# Side-chain replacements in a nanobody against methylglyoxal synthase

Target, bacterial methylglyoxal synthase: MNIALVAHDNLKHDIIEWALFNKGTLQKHVIYATGTTGRLLQEKGFGVHCLKSGPLGGDQQIGAMIAEGKLDILFFFVDPMAQQPHEPDITALRRICDTYRIPIATNRQTADFIISSPLFEGYIHELPDWSKYQNRKL

Starting nanobody, numbered sequentially along its chain: DVQLQESGGGLVQAGGSLRLSCAASGSLSSLENVGWWRQAPGKEREFVARILKDGSTLLADSVKGRFTISIDSAENTLALQMNRLKPEDTAVYYCFAWNRREYWGQGTQVTVSS

A model of the two together, with the target as the first chain:
Amino acid sequence: MNIALVAHDNLKHDIIEWALFNKGTLQKHVIYATGTTGRLLQEKGFGVHCLKSGPLGGDQQIGAMIAEGKLDILFFFVDPMAQQPHEPDITALRRICDTYRIPIATNRQTADFIISSPLFEGYIHELPDWSKYQNRKL
Amino acid sequence: DVQLQESGGGLVQAGGSLRLSCAASGSLSSLENVGWWRQAPGKEREFVARILKDGSTLLADSVKGRFTISIDSAENTLALQMNRLKPEDTAVYYCFAWNRREYWGQGTQVTVSS
């Protein structure tokens, strides 16, 4: 599976701790992470593909992967109290996840349910059929 | 179903080079995720290198610039070229593939003497 890890600044250490705790399971998959999160995971010996930071387009890279059918699961640890312009945009990413039926976890508890589920191993992402929308007359 | 067989391990002096190979029963170039992992005595198995279906590669920071991963499509083998080897590179090296589940080889011992 292709899995992305994103966190708001105040949750960065939380997602890194969570990822390291689940390293045995996560490292079997292709892991993408944005900005400092990716670099910190690499320093801890985690096999991670580093995307750009949020300000440099990391969110757009993830969004493009979702739209192209190249992402299977998104772990995005959201700080509900942080409203900084440079923080990754959960609204846009959540919408594209819903459009393409990507499982998303926005907190550690939900992430724990997803990764411990019997459905996690061997998960096959089924792309939705939007042909009616794509073929609508403009 | 993928069967993996490593070869090319051995004893080498620090600063030397070694080339590992992994033969697979299925087409390696069709898989999303193939790579190399290693396990030193008393340590957890750690990521070394990965090659994706689009040909892009990822190496662990500890081996970046020294190791190269490649697929030989004609021989259907995954290779790890290891240069400027250090005693810290001493480990059992495992070939890895993902195809709906994990597949591992039996491992090959690499020992780097000072």

All structures and effects on binding were computed, and none was measured.

## The CDRs around target K28 and V30

The first step combined the nanobody replacements N33D in CDR1 and F96E in CDR3. N33 had hydrogen-bonded to the backbone of target K28 and touched target V30, while F96 lay against K28. With both replacements, predicted binding came out far weaker than for the starting design, which remained the parent, the best design so far. No reliable pose emerged. Burying new negative charges may have been costly, but neither replacement could be blamed individually.

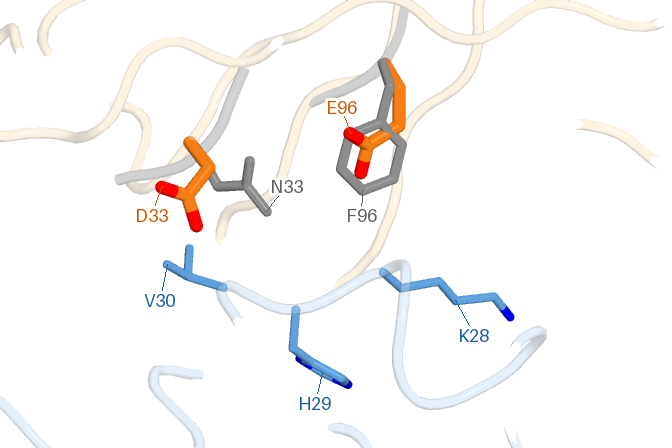
N33D and F96E beside target K28, H29 and V30, with old side chains gray, new ones orange and target residues blue. Here and below, any dashes link polar atoms that lie close in one sampled model; the text follows the consensus of the predictions, so the two can differ.

L52Q replaced a CDR2 leucine that rested on target V30. The model suggested that it enhanced recognition of the target, and the variant became the parent. Glutamine kept the V30 contact and added hydrogen bonds to target Y32 and H49, so its amide probably reached polar partners that leucine could not use. Binder E32 also gained packing and a backbone hydrogen bond at target M1, although it came near the like charge of target D72.

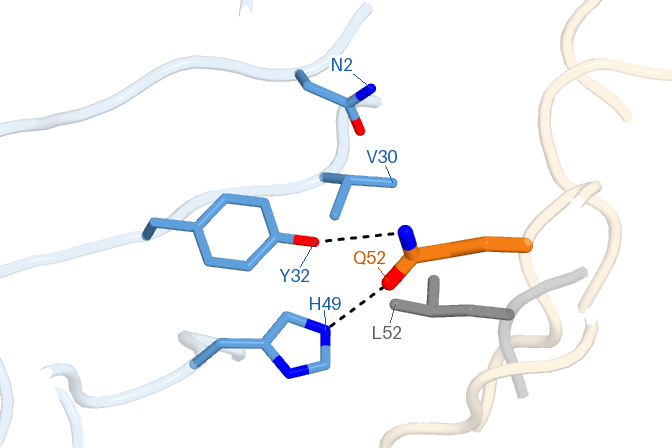
L52Q with target N2, V30, Y32 and H49.

N33W changed the CDR1 asparagine, which in this parent touched only target V30. Owing to the replacement, the modelled complex weakened greatly, and asparagine stayed. The variant could not be placed with confidence, perhaps because an indole ring was too bulky so near the target backbone.

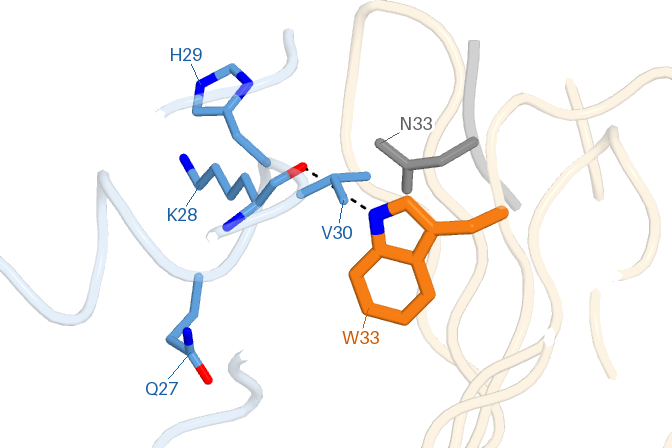
N33W with target Q27, K28, H29 and V30.

## CDR3 and the flanking contacts

R100L replaced a CDR3 arginine lying against target I124. The model indicated a weaker interface, so the parent was kept. Leucine still touched I124, and binder R50 gained contact with target V30, but binder E32 and F47 lost their packing against target M1 and Q27, respectively. A hydrophobic match for I124 was apparently not enough to preserve the wider fit.

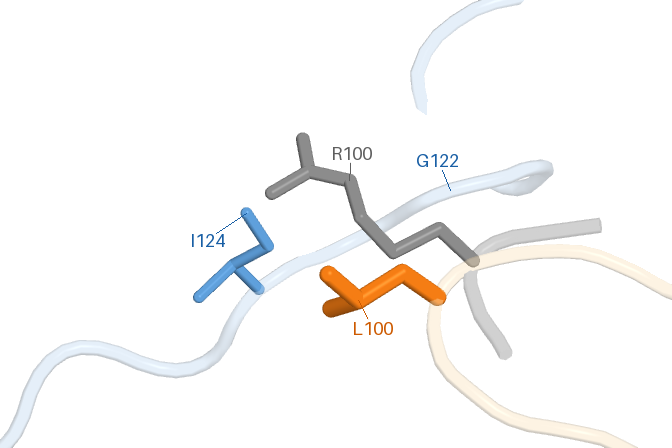
R100L with target G122 and I124.

The next step paired R100N with E102Q in CDR3. R100 had touched target I124, while E102 lay along target K28 and formed a salt bridge with it. The variant was predicted to lose much of its affinity and was dropped. It had no dependable pose. Removing the charge opposite K28 was a plausible cause, although this step could not separate the two replacements.

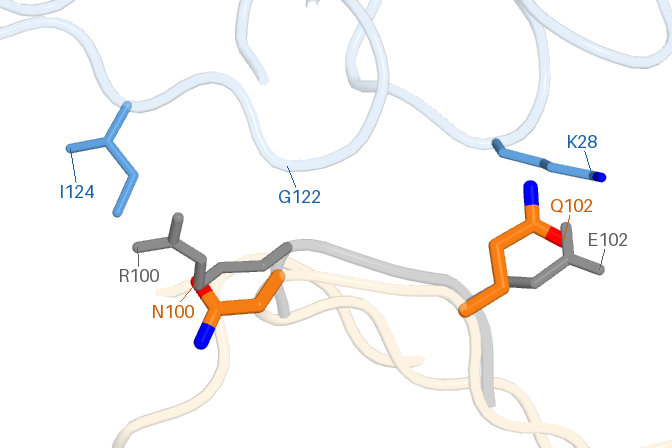
R100N and E102Q with target K28, G122 and I124.

E32D in CDR1 came together with L58F in CDR2. E32 had touched target M1 and bonded to its backbone, and L58 lay across target G47, V48 and H49. With this pair, computed binding came out weaker than for the parent, which was retained. The shorter D32 made no lasting contact, and F58 missed G47. Binder Q52 also lost its bond to target Y32, and binder E102 approached the like charge of target E121. Either the reduced reach or the added bulk could have been responsible.

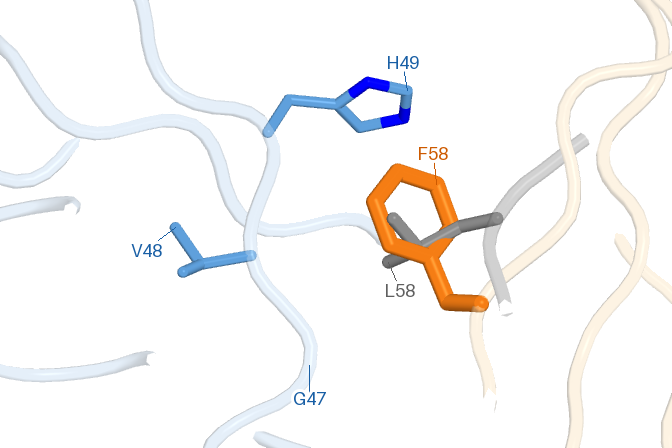
L58F with target G47, V48 and H49.

E102Q was then made alone, changing the salt-bridge partner of target K28. The model suggested that it severely hindered recognition, and glutamate stayed. No convincing pose was found. Glutamine is nearly the same size as glutamate but neutral, so the charge was probably what mattered. This replacement alone was enough to account for the earlier loss alongside R100N.

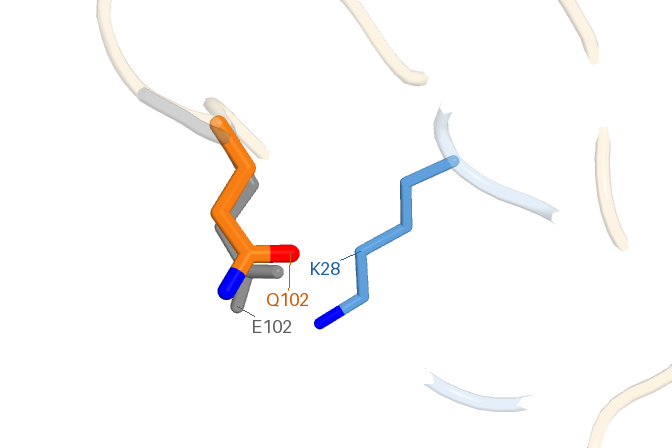
E102Q with target K28.

## CDR1 and CDR2 along the target backbone

R50T in CDR2 was combined with F96E. R50 had hydrogen-bonded to the backbone of target Q27 and H29, and F96 had touched target K28. Owing to these replacements, the predicted complex weakened sharply, leaving the parent unchanged. There was no trustworthy pose to inspect. Both variants containing F96E had fared badly, which hinted that the ring was useful, but each carried a second change.

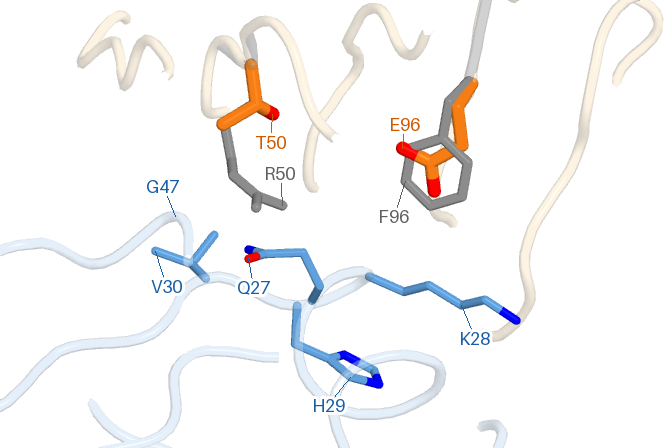
R50T and F96E with target Q27, K28, H29, V30 and G47.

N33H was made with T57N in CDR2. N33 had rested on target V30, while T57 only grazed target H49. The model indicated a stronger interface, and both replacements passed into the parent. H33 kept the V30 contact and hydrogen-bonded to the backbone of target K28, whereas N57 remained marginal. Binder R50 gained contact with V30, and binder E32 lost both its packing on target M1 and its closeness to target D72. The contacts pointed toward histidine, but this step did not isolate it.

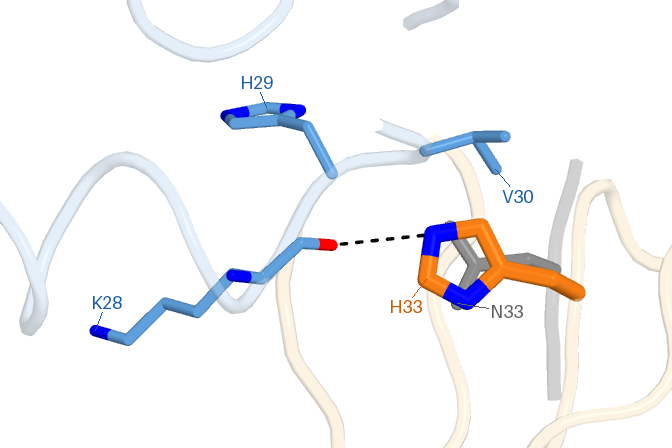
N33H with target K28, H29 and V30.

H33R replaced that histidine, with its bond to target K28 and its contact with target V30. The variant was expected to lose a great deal of affinity, so histidine was kept. The model found no firm placement. Like tryptophan, arginine may have been too large for the site, and its positive charge may also have been unwelcome near the lysine.

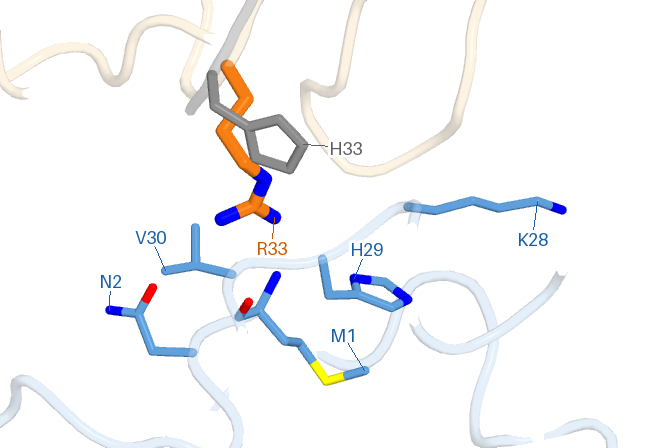
H33R with target M1, N2, K28, H29 and V30.

R50F changed the CDR2 arginine, which by then bonded to the backbone of target H29 and touched target V30. With R50F, predicted binding came out stronger, and the variant became the parent. Phenylalanine gave up the hydrogen bond and settled against target K28. In the binder framework, W37 gained contact with K28 and F47 with target F46, although binder E32 again neared target D72. An aromatic ring can cover the hydrocarbon stem of a lysine, and this, along with removing a nearby positive charge, probably outweighed the lost bond.

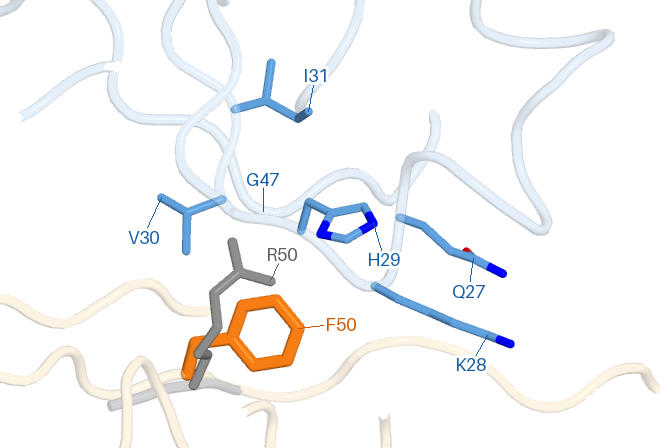
R50F with target Q27, K28, H29, V30, I31 and G47.

H33D and F50L followed together. H33 had bonded to the backbone of target K28 and touched target H29 and V30, while F50 lay on K28. The model suggested that the pair greatly hindered recognition, and neither was kept. Without a reliable pose the cause remained uncertain, though exchanging two rings for smaller side chains may have left this patch poorly covered.

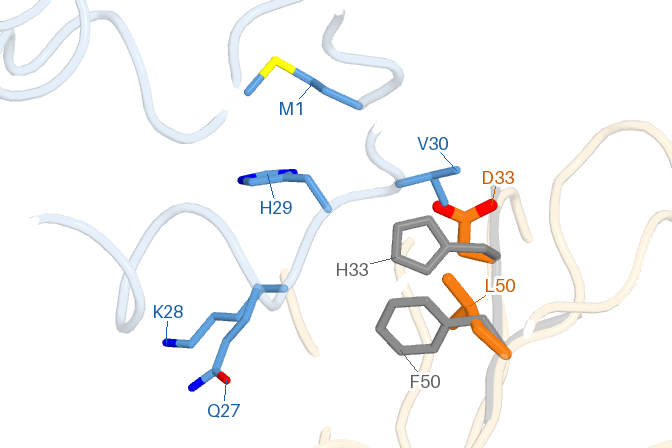
H33D and F50L with target M1, Q27, K28, H29 and V30.

## The target segment from G47 to H49

V34T in CDR1 was paired with L58I. V34 had no persistent contact with the target, and L58 spanned target G47, V48 and H49. Owing to the pair, the modelled complex strengthened, and both were carried forward. T34 likewise made no lasting contact, and I58 touched the same three residues, while binder F50 gained contact with G47. These small differences did not clearly explain the gain.

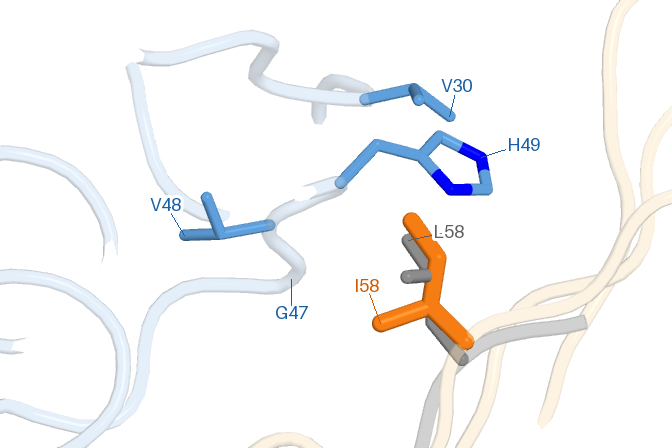
L58I with target V30, G47, V48 and H49.

I58L restored leucine against target G47, V48 and H49 while leaving binder T34 in place. The model indicated an interface about as strong as before, so the parent kept isoleucine. Leucine made the same contacts, although binder H33 lost touch with target H29 and binder F50 with G47. Since the two isomers performed alike, V34T was the likelier source of the preceding gain, perhaps through an indirect effect on CDR1.

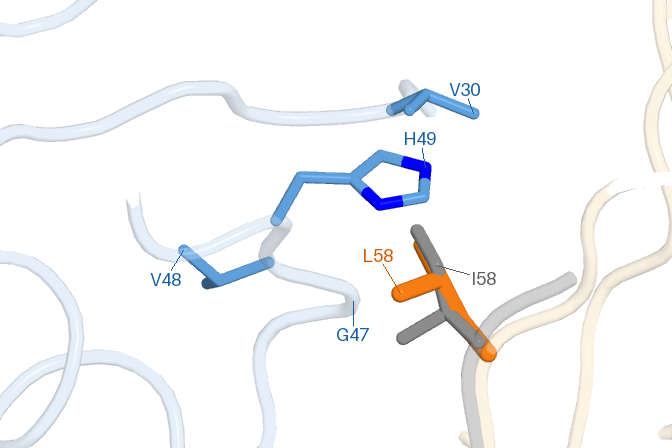
I58L with target V30, G47, V48 and H49.

## The backbone and side chain of target K28

H33N returned asparagine to the position where histidine bonded to the backbone of target K28 and touched target H29 and V30. The variant was predicted to lose affinity and was set aside. Asparagine only brushed K28 and V30. Because binder N57 was unchanged, this comparison supported a contribution from histidine itself, whose ring probably supplied both reach and packing surface.

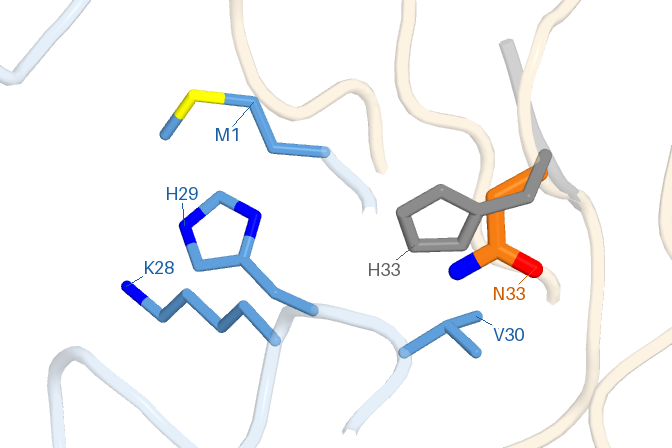
H33N with target M1, K28, H29 and V30.

F96L and E102A changed two CDR3 residues lying against target K28, including its salt-bridge partner. With both, computed binding came out far weaker, and the parent stood. No credible pose resulted. Given the effect of E102Q, losing the charge may have sufficed, so the cost of F96L remained unknown.

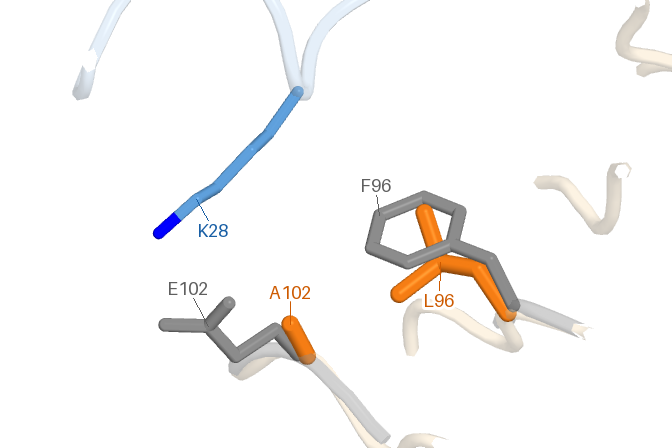
F96L and E102A with target K28.

## What the target favored

The best design carried N33H, V34T, R50F, L52Q, T57N and L58I. Its interface was modelled with confidence, and its predicted binding was far better than that of the starting nanobody.

Final sequence: DVQLQESGGGLVQAGGSLRLSCAASGSLSSLEHTGWWRQAPGKEREFVAFIQKDGSNILADSVKGRFTISIDSAENTLALQMNRLKPEDTAVYYCFAWNRREYWGQGTQVTVSS

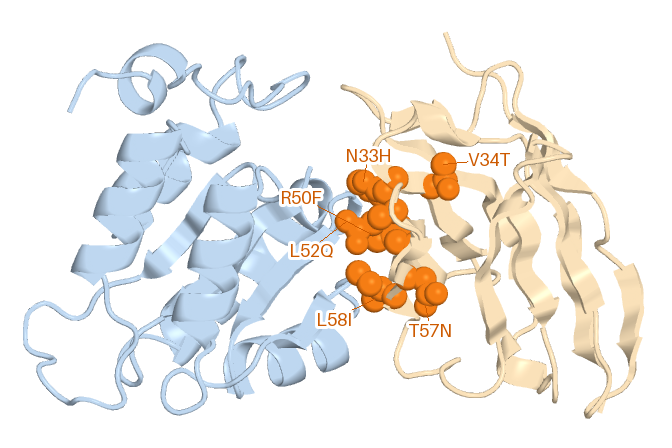
The whole final complex, with the target pale blue, the binder pale orange and side chains that differ from the start as orange spheres.

The predictions favored a binder that surrounded target K28, with glutamate at binder position 102 for its charge, histidine at 33 for its backbone and phenylalanine at 50 against its flank. Binder W37, F96 and W98 completed this aromatic enclosure, though none was tested alone. Nearby, the predictions favored glutamine at binder position 52, which finally bonded to target N2, Y32 and H49, and either isoleucine or leucine at 58 across target G47 to H49. Arginine was preferred to leucine at binder position 100, where it touched target I124 and made a backbone-to-backbone hydrogen bond with target G122. Binder T34 appeared to help indirectly.

The clearest changes to avoid in the binder, according to the predictions, were neutralizing E102 and placing tryptophan or arginine at position 33. Acidic residues at 33 or 96, smaller side chains at 50, and E32D with L58F were also disfavored, but only on the evidence of paired replacements.